Substitutions in a nanobody designed against acyl-CoA thioesterase

The target was acyl-CoA thioesterase.

Target sequence: MTYTTQRKVRFEHCDPAGIVFYPRYFEMINATVEDWFEEVVQSGFNQLVASGRSVPTVAIETQFHAPSRLGENLAFHLVPLHAGRTSLKLEITATSKEQNRLTCQVTVVLIDLTTGRPLPWPETMRQHFSRNDT

Starting nanobody: EVQLVESGGGLVQPGRSLTLSCAASGFTVSGAMMGWYRQAPGKQRELVALIWGRRWAFADSVKGRFTISRDNAKNSIYLQMNSLRPEDTALYYCAKGEYIISGSDFSFRHYWGQGTQVTVSS

In silico complex, binder last:
Amino acid sequence: MTYTTQRKVRFEHCDPAGIVFYPRYFEMINATVEDWFEEVVQSGFNQLVASGRSVPTVAIETQFHAPSRLGENLAFHLVPLHAGRTSLKLEITATSKEQNRLTCQVTVVLIDLTTGRPLPWPETMRQHFSRNDT
Amino acid sequence: EVQLVESGGGLVQPGRSLTLSCAASGFTVSGAMMGWYRQAPGKQRELVALIWGRRWAFADSVKGRFTISRDNAKNSIYLQMNSLRPEDTALYYCAKGEYIISGSDFSFRHYWGQGTQVTVSS
């Protein structure tokens, strides 16, 4: 259920004191969502566009709990929280040394790039959104 | 006012090439999500190619045969169509796309050109 990936804090992520500058977390969060769609949902963003679809982010809410420093390895954890007909809410957390560094909720919508309207998630994707607690 | 003017369509033989042009005004193409769509007789309009930022994507039916490009100085985009087939016969539209929010709804809006006809026939 939980998708986890590792991301190293590099110089480009940091302010002059070697602390992650907060907008850089959102780049890492977005990459985690992209990777999850490609690796778990097996519908990466380029494949979606090739079939005339997109998954824009429509909302993001974040709490930052502790700083992260140059050279740390952050574990990004992704869990689907709620799947609507055309929307999906994901929770992403980042941890290092068993400490929570941020908690983020991201909402995406499936869009038909020809009609411009939201689409219901096909079952081939929805099967990856449910919790395994039936 | 957003305006899009397509040109370069015509009648060509199978296996030949065409280049479509789209001149834009009222916005800059470099900051926009731009695309080519086509509508064949009796079919719905479909996405052919999309360009945004440093990224681009193609419909599977044209992948490897078509390319899309942008010329910021001329505020234009182009569709290079190679190895044309009778199935590529359609009215081709240039489009500017944008995401919009209306209340709690999220959608994708198009601004369309008038279209340019491409006919691939012996």
């Amino acid at each position: 259920m939980t998708y986890t990936t590792q991301r190293k804090v590099r110089f480009e992520h940091c302010d002059p004191a070697g602390i992650v500058f907060y907008p850089r977390y959102f780049e890492m969060i977005n990459a985690t969502v992209e990777d999850w769609f490609e690796e778990v949902v097996q519908s990466g963003f380029n494949q979606l566009v090739a079939s005339g679809r997109s998954v824009p982010t429509v909302a993001i809410e974040t709490q930052f709990h502790a700083p992260s420093r140059l050279g740390e390895n952050l574990a990004f954890h992704l869990v689907p929280l709620h799947a609507g007909r055309t929307s999906l809410k994901l929770e992403i957390t980042a941890t290092s040394k068993e400490q929570n560094r941020l908690t983020c909720q991201v909402t995406v919508v499936l869009i038909d790039l020809t009609t411009g309207r939201p689409l219901p998630w096909p079952e081939t994707m929805r099967q990856h959104f449910s919790r395994n607690d039936t | 006012e957003v305006q899009l003017v397509e040109s370069g369509g015509g009648l060509v033989q199978p296996g030949r090439s065409l280049t479509l042009s789209c001149a834009a005004s009222g916005f800059t193409v470099s900051g926009a999500m731009m695309g080519w769509y086509r509508q064949a007789p009796g079919k719905q309009r479909e996405l052919v190619a999309l360009i945004w930022g440093r990224r681009w994507a193609f419909a599977d039916s044209v992948k490897g045969r078509f390319t899309i490009s942008r010329d910021n100085a001329k505020n234009s985009i182009y569709l290079q169509m190679n190895s044309l087939r009778p199935e590529d016969t359609a009215l081709y539209y240039c489009a500017k796309g944008e995401y919009i929010i209306s209340g709690s709804d999220f959608s994708f809006r198009h601004y369309w050109g008038q279209g340019t006809q491409v006919t691939v026939s012996s």

All structures and binding changes here were predicted by computer, and none was measured.

1. The first step combined A57L and F106H (numbering is sequential along each chain, not an antibody scheme). The binder's Ala57, in CDR2, lay against Val49 on a target helix, while its Phe106, in CDR3, covered target Pro56, Val58 and Ile111. Modelled against the target, the variant showed a large loss in affinity, so the starting design remained the current lead. No reliable complex emerged. Either crowding at the helix or a more polar ring on a hydrophobic patch could have been responsible.

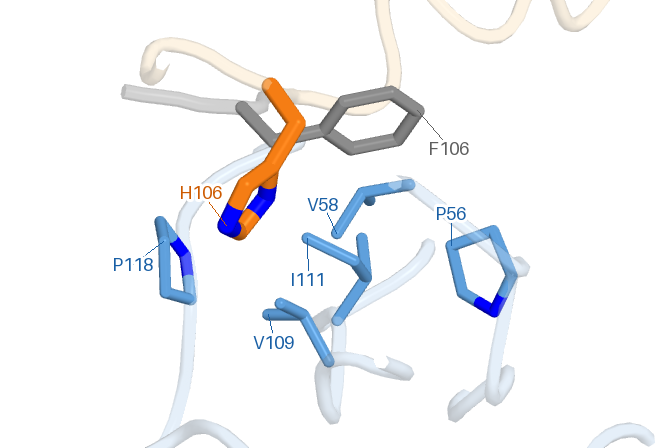
F106H beside target Pro56, Val58 and Ile111, with the old side chain in gray, the new one in orange and target residues in blue. The close-ups each come from a single predicted structure, whose polar contacts are dashed; only those that persist from model to model count as bonds in the text.

2. Y99L replaced a CDR3 tyrosine that hydrogen-bonded to Ser54 and rested on Pro56 in a target loop. According to the prediction, it made the binder far worse at holding the target, and it was dropped. The variant could not be placed with confidence. Leucine is hydrophobic but has neither the hydroxyl nor the flat ring, so one or both probably mattered.

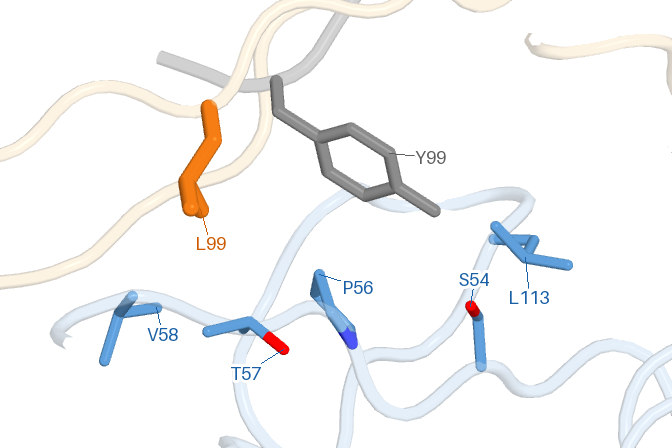
Y99L near target Ser54, Pro56 and Leu113.

3. F58Y added a hydroxyl to a CDR2 phenylalanine that only grazed target Ala50. Predicted binding was essentially unaffected, and the current lead stood. The tyrosine made the same marginal contact, which suggests that the hydroxyl found nothing useful to do at the edge of the interface.

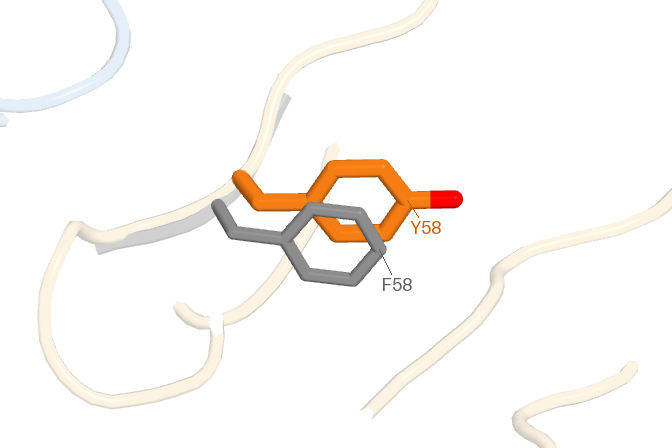
F58Y, with no target residue near enough to be drawn.

4. Y99W put a larger aromatic group where the binder's tyrosine met target Ser54 and Pro56. It was predicted to impair binding severely and was not kept. There was no dependable pose to inspect, but aromatic character alone was apparently not enough. Tryptophan needs more room and holds its hydrogen-bond donor in a different place.

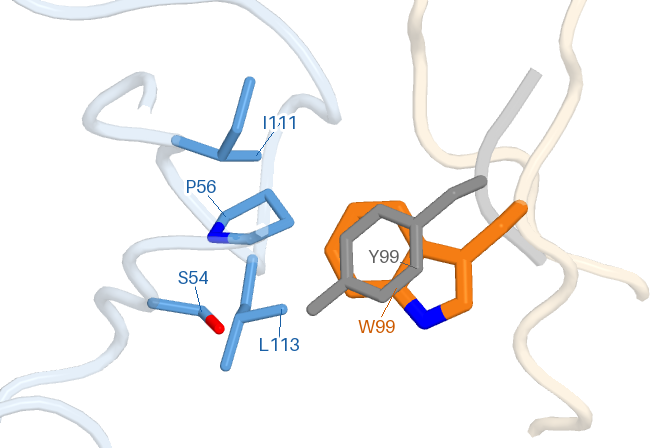
Y99W near target Ser54, Pro56 and Ile111.

5. F108S and H110Q were made together in CDR3. The binder's Phe108 lay against target Leu113 and Gly116, with a backbone-to-backbone hydrogen bond to the latter. Its His110 hydrogen-bonded to the backbone of target Leu113 and leaned on Thr114. Computed binding went down sharply, and both substitutions were discarded. The binder's position became uncertain. Serine offers little hydrophobic surface and glutamine may not mimic histidine's geometry, but their effects could not be separated.

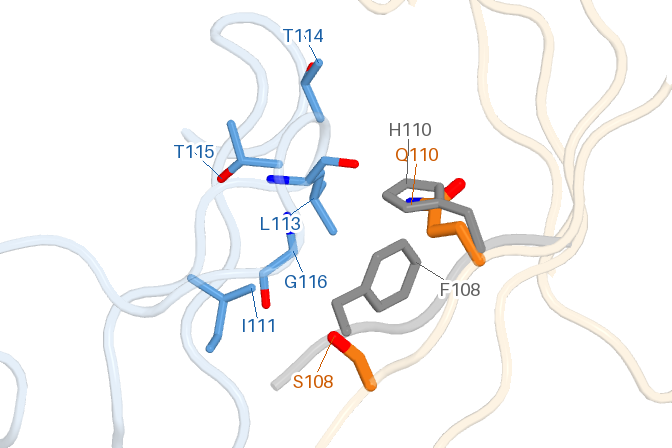
F108S and H110Q laid onto the earlier design's pose, beside target Leu113, Thr114 and Gly116.

6. Y99I placed a branched aliphatic side chain at the binder's contact with target Ser54 and Pro56. In the model, this variant suffered a large loss in affinity, so the tyrosine stayed. No trustworthy arrangement was found. Like leucine, isoleucine lacks both a ring to lay on the proline and a polar tip for the serine, which may explain the similar result.

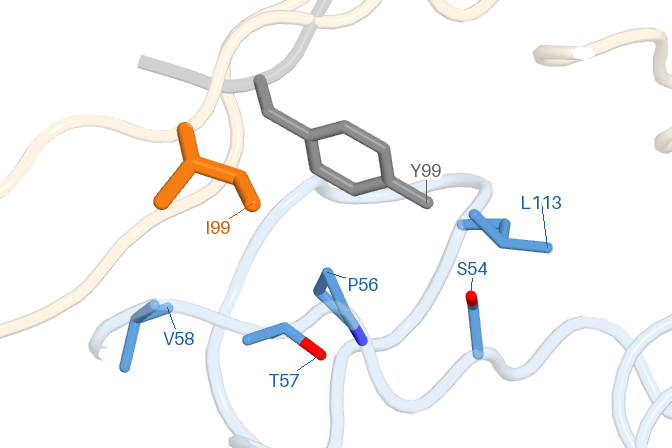
Y99I near target Ser54, Pro56 and Val58.

7. F106M exchanged the CDR3 ring over target Pro56, Val58 and Ile111 for a flexible, sulfur-containing chain. The prediction had the binder holding the target better, and this variant became the current lead. Met106 kept the contacts with target Pro56 and Val58 but gave up Ile111. The contacts alone did not explain the gain, though a slimmer side chain may have fitted more comfortably.

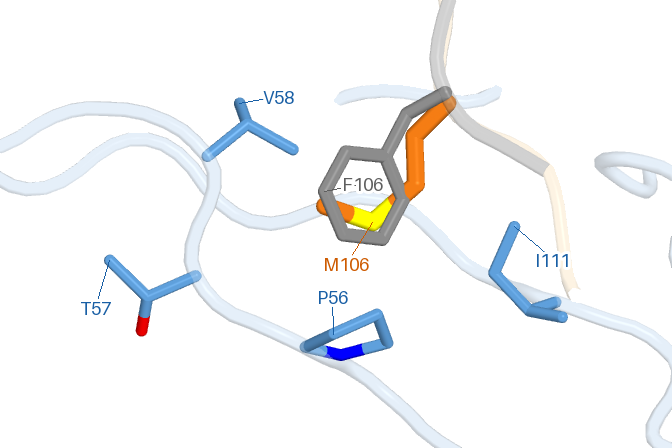
F106M beside target Pro56, Val58 and Ile111.

8. L50W enlarged a CDR2 leucine that sat against target Val49, while Y99D put an acid in place of the tyrosine facing target Ser54 and Pro56. Predicted binding suffered badly, and neither substitution was carried forward. The model settled on no clear complex. Given the earlier steps, losing the tyrosine was probably sufficient, so little could be concluded about the tryptophan.

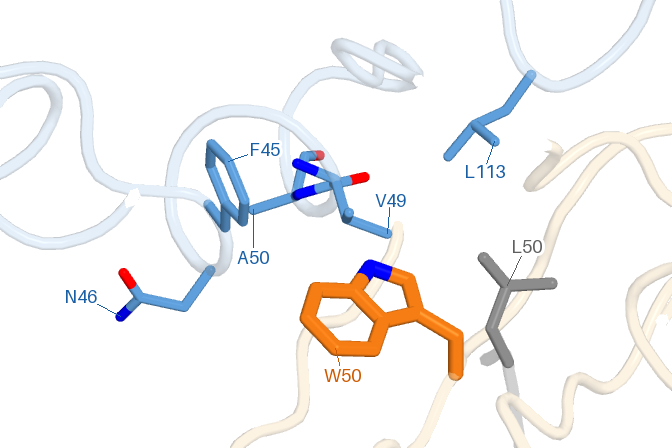
L50W among target Phe45, Val49 and Leu113.

9. R55G removed the CDR2 arginine side chain that formed a salt bridge with Glu34 on a target helix. The substitution was expected to impair binding, so the arginine was retained. The new contacts could not be read reliably. Loss of the charge pair was the simplest explanation, although glycine may also have loosened the loop.

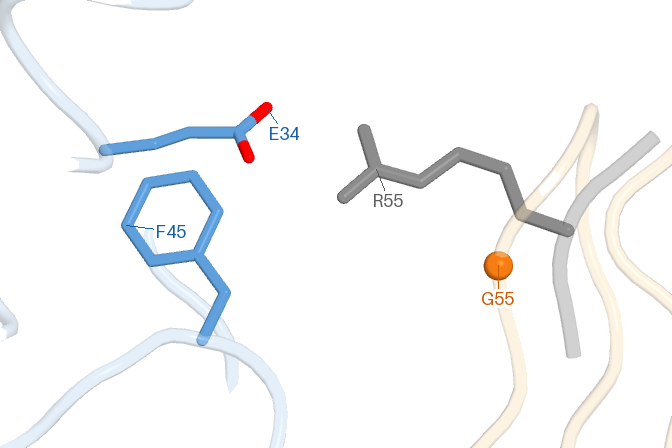
R55G near target Glu34 and Phe45.

10. W52L shrank a CDR2 tryptophan that had no consistent contact with the target in the current lead. Modelled binding went down, and the substitution was set aside. Leucine made no steady contact either, while the binder's Arg55 and Ala57 newly touched target Phe45 and Asn46, respectively. Those additions did not account for the loss; perhaps the tryptophan helped shape CDR2 in this design.

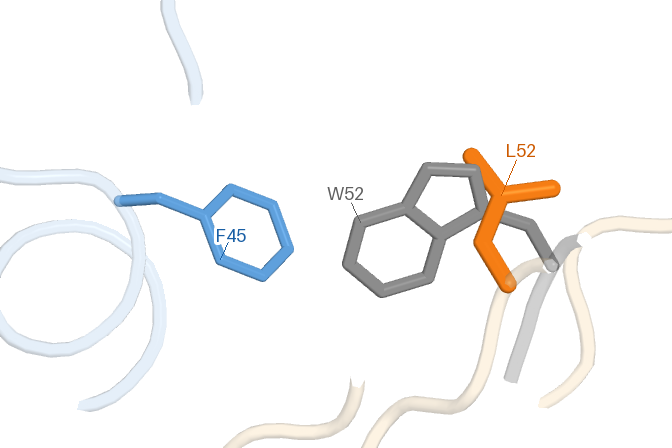
W52L near target Phe45.

11. S107G removed a small CDR3 side chain at a position that brushed target Ile111 and Gly116. Set against the target, the variant showed no real change in predicted affinity, and the serine was left in place. Glycine brushed the same residues, suggesting that the hydroxyl contributed little.

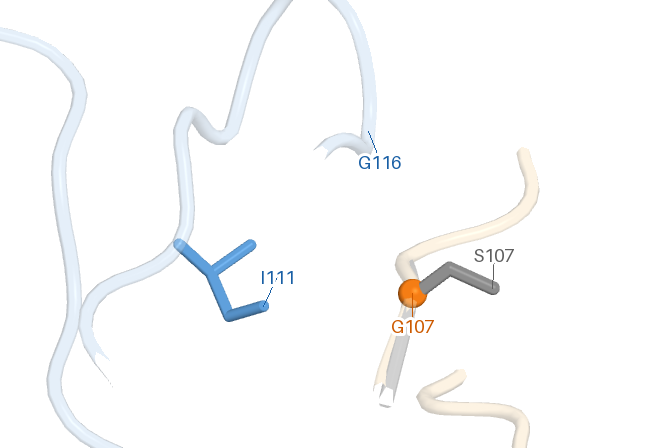
S107G beside target Ile111 and Gly116.

12. A59S altered a CDR2 alanine in faint contact with target Ala50, and Y99N replaced the tyrosine at target Ser54 and Pro56. According to the prediction, the pair left the binder much less able to hold the target, and the current lead was unchanged. No convincing pose resulted. Asparagine can form hydrogen bonds but is far shorter than tyrosine, making it the likelier cause, though A59S was never tested alone.

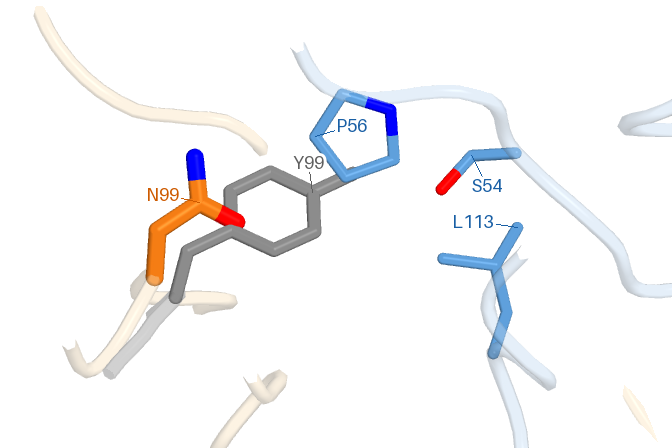
Y99N near target Ser54, Pro56 and Leu113.

13. R55L swapped the binder's salt-bridge partner for target Glu34 with a hydrophobic residue. Computed binding suffered heavily, and the substitution was rejected. The complex was again poorly defined. Since both glycine and leucine fell short, the arginine's charge and reach probably mattered more than simply filling the space.

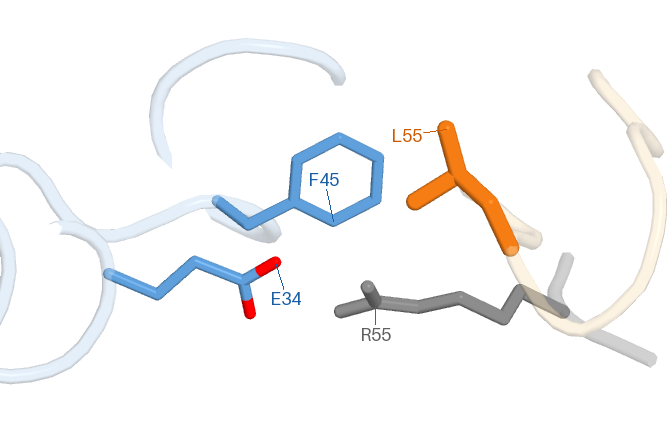
R55L laid onto the earlier design's pose, near target Glu34 and Phe45.

14. F108M replaced the CDR3 ring lying against target Leu113 and Gly116. It was predicted to improve binding and joined Met106 in the current lead. Met108 preserved both contacts and the backbone hydrogen bond to target Gly116. Elsewhere, the binder's Tyr99 gained contact with target Ile111, its Ile101 with Val58, and its Met106 with Val109. A more pliable hydrophobic side chain may have let CDR3 settle closer to the target's strands.

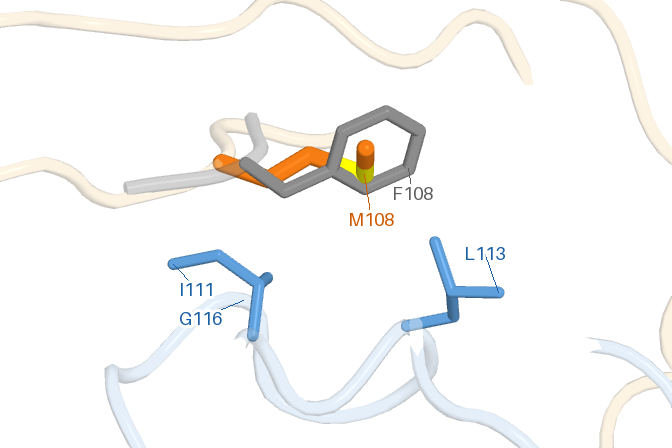
F108M beside target Ile111, Leu113 and Gly116.

15. A57L, this time alone, enlarged the CDR2 alanine resting on target Val49. The modelled variant showed a large loss in affinity and was not adopted. It had no reliable pose, but leucine probably crowded a helix that a methyl group already reached. This substitution might therefore have been enough to explain step 1.

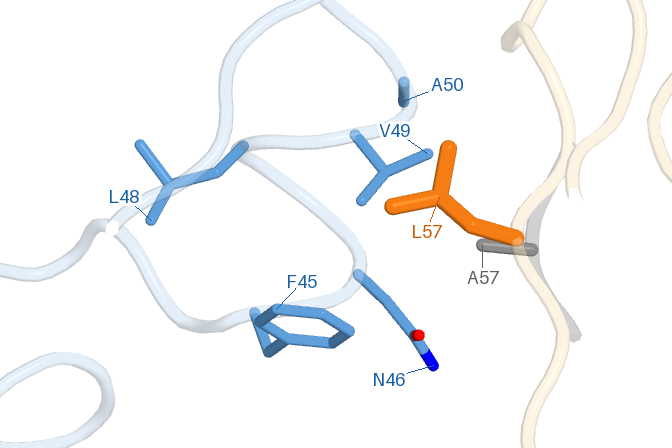
A57L laid onto the earlier design's pose, beside target Phe45, Asn46 and Val49.

16. W52L was paired with M106H. By now the binder's Trp52 touched target Phe45, and its Met106 reached target Pro56, Val58, Val109 and Ile111. The prediction made the binder about as good at holding the target as before, so the current lead stayed. His106 retained only Val58 and Val109, Leu52 had no steady partner, and the binder's Tyr99 lost target Ile111. Meanwhile, the binder's Leu50, Arg55 and Ala57 all picked up target Phe45, which may have compensated. Histidine at 106 was evidently tolerable in this combination.

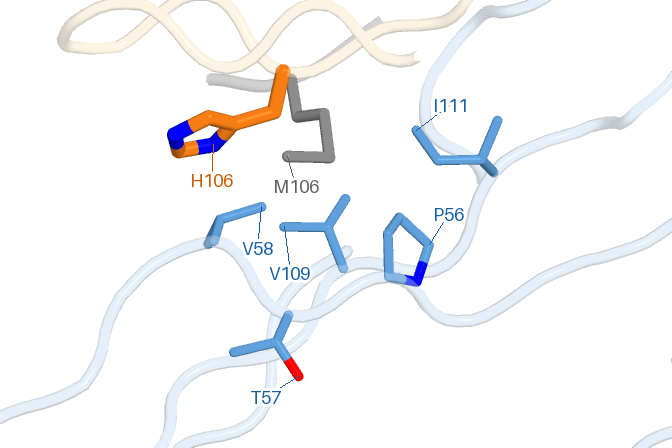
M106H near target Pro56, Val58 and Val109.

17. F58D and M106T came together, changing the CDR2 ring that skimmed target Ala50 and the methionine spanning target Pro56, Val58, Val109 and Ile111. Predicted binding improved, and both entered the current lead. Asp58 still only skimmed Ala50, Thr106 touched just Val58, and the binder's Tyr99 lost target Ile111. However, the binder's framework residue Asp60 now lay against target Ala50 and formed a backbone-to-backbone hydrogen bond with it. A closer seat on the helix may have outweighed the lost packing, but neither substitution could be credited alone.

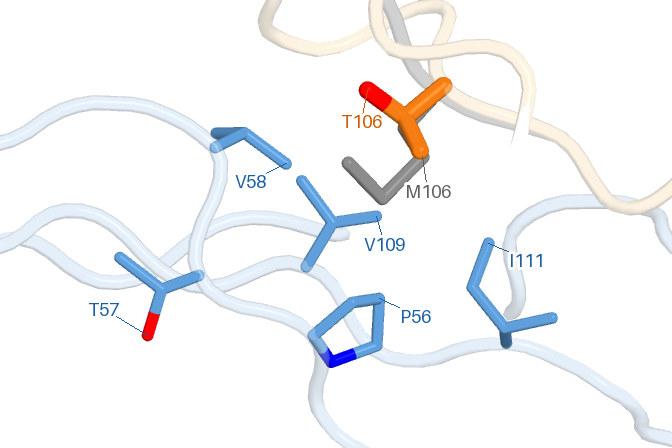
M106T near target Pro56, Val58 and Val109.

18. L50W and A59V both added bulk to CDR2, where Leu50 touched target Val49 and Leu113 and Ala59 just reached target Ala50. The pair was predicted to impair binding greatly and was left out. The model could not position the variant with any certainty. Crowding at the helix was plausible, although neither substitution was ever tried alone.

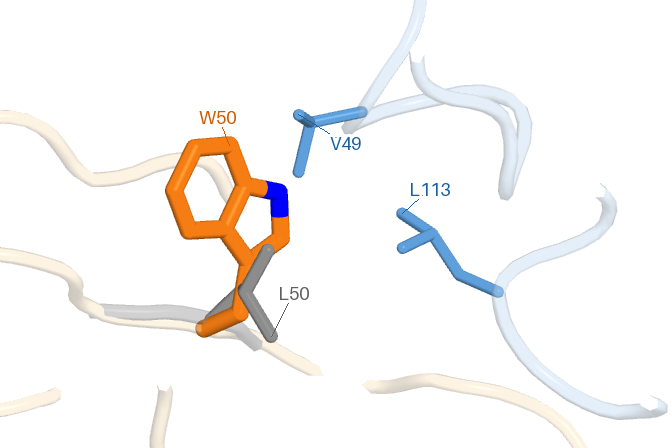
L50W laid onto the earlier design's pose, beside target Val49 and Leu113.

The best design overall came from step 17 and differed from the start by F58D, F106T and F108M. Its predicted binding was far better than that of the starting nanobody, and its interface was modelled with confidence.

Final nanobody: EVQLVESGGGLVQPGRSLTLSCAASGFTVSGAMMGWYRQAPGKQRELVALIWGRRWADADSVKGRFTISRDNAKNSIYLQMNSLRPEDTALYYCAKGEYIISGSDTSMRHYWGQGTQVTVSS

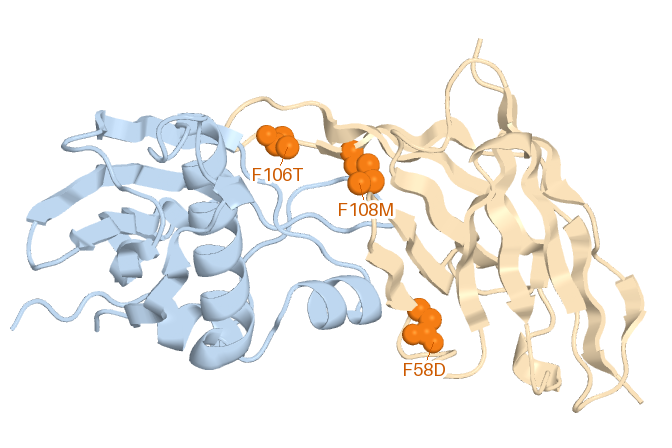
The final complex, with the target in pale blue, the binder in pale orange and the side chains that differ from the start as orange spheres.

Against this target, the predictions favored keeping the binder's Tyr99 at target Ser54 and Pro56, and its Arg55 opposite target Glu34. Every variant lacking either fared worse. They also favored a small residue at binder position 57 against target Val49, where leucine was one to avoid. Leu50 and Trp52 were the safer choices nearby, although L50W was tested only in pairs and W52L gave different results in different settings.

At the target loop from Leu113 to Gly116, the best model used the binder's Tyr37 and His110 to hydrogen-bond to the backbone, with its Leu47 and Met108 supplying hydrophobic contact. Methionine was preferred to phenylalanine at 108, while the polar pair F108S and H110Q was strongly disfavored. Binder position 106, over target Val58, was more permissive: methionine beat phenylalanine, and threonine did better still alongside Asp58. Peripheral binder positions 58 and 107 tolerated the substitutions tried. Overall, the predictions favored preserving the polar anchors, using slimmer side chains at 106 and 108, and avoiding extra bulk against the target's Val49 helix.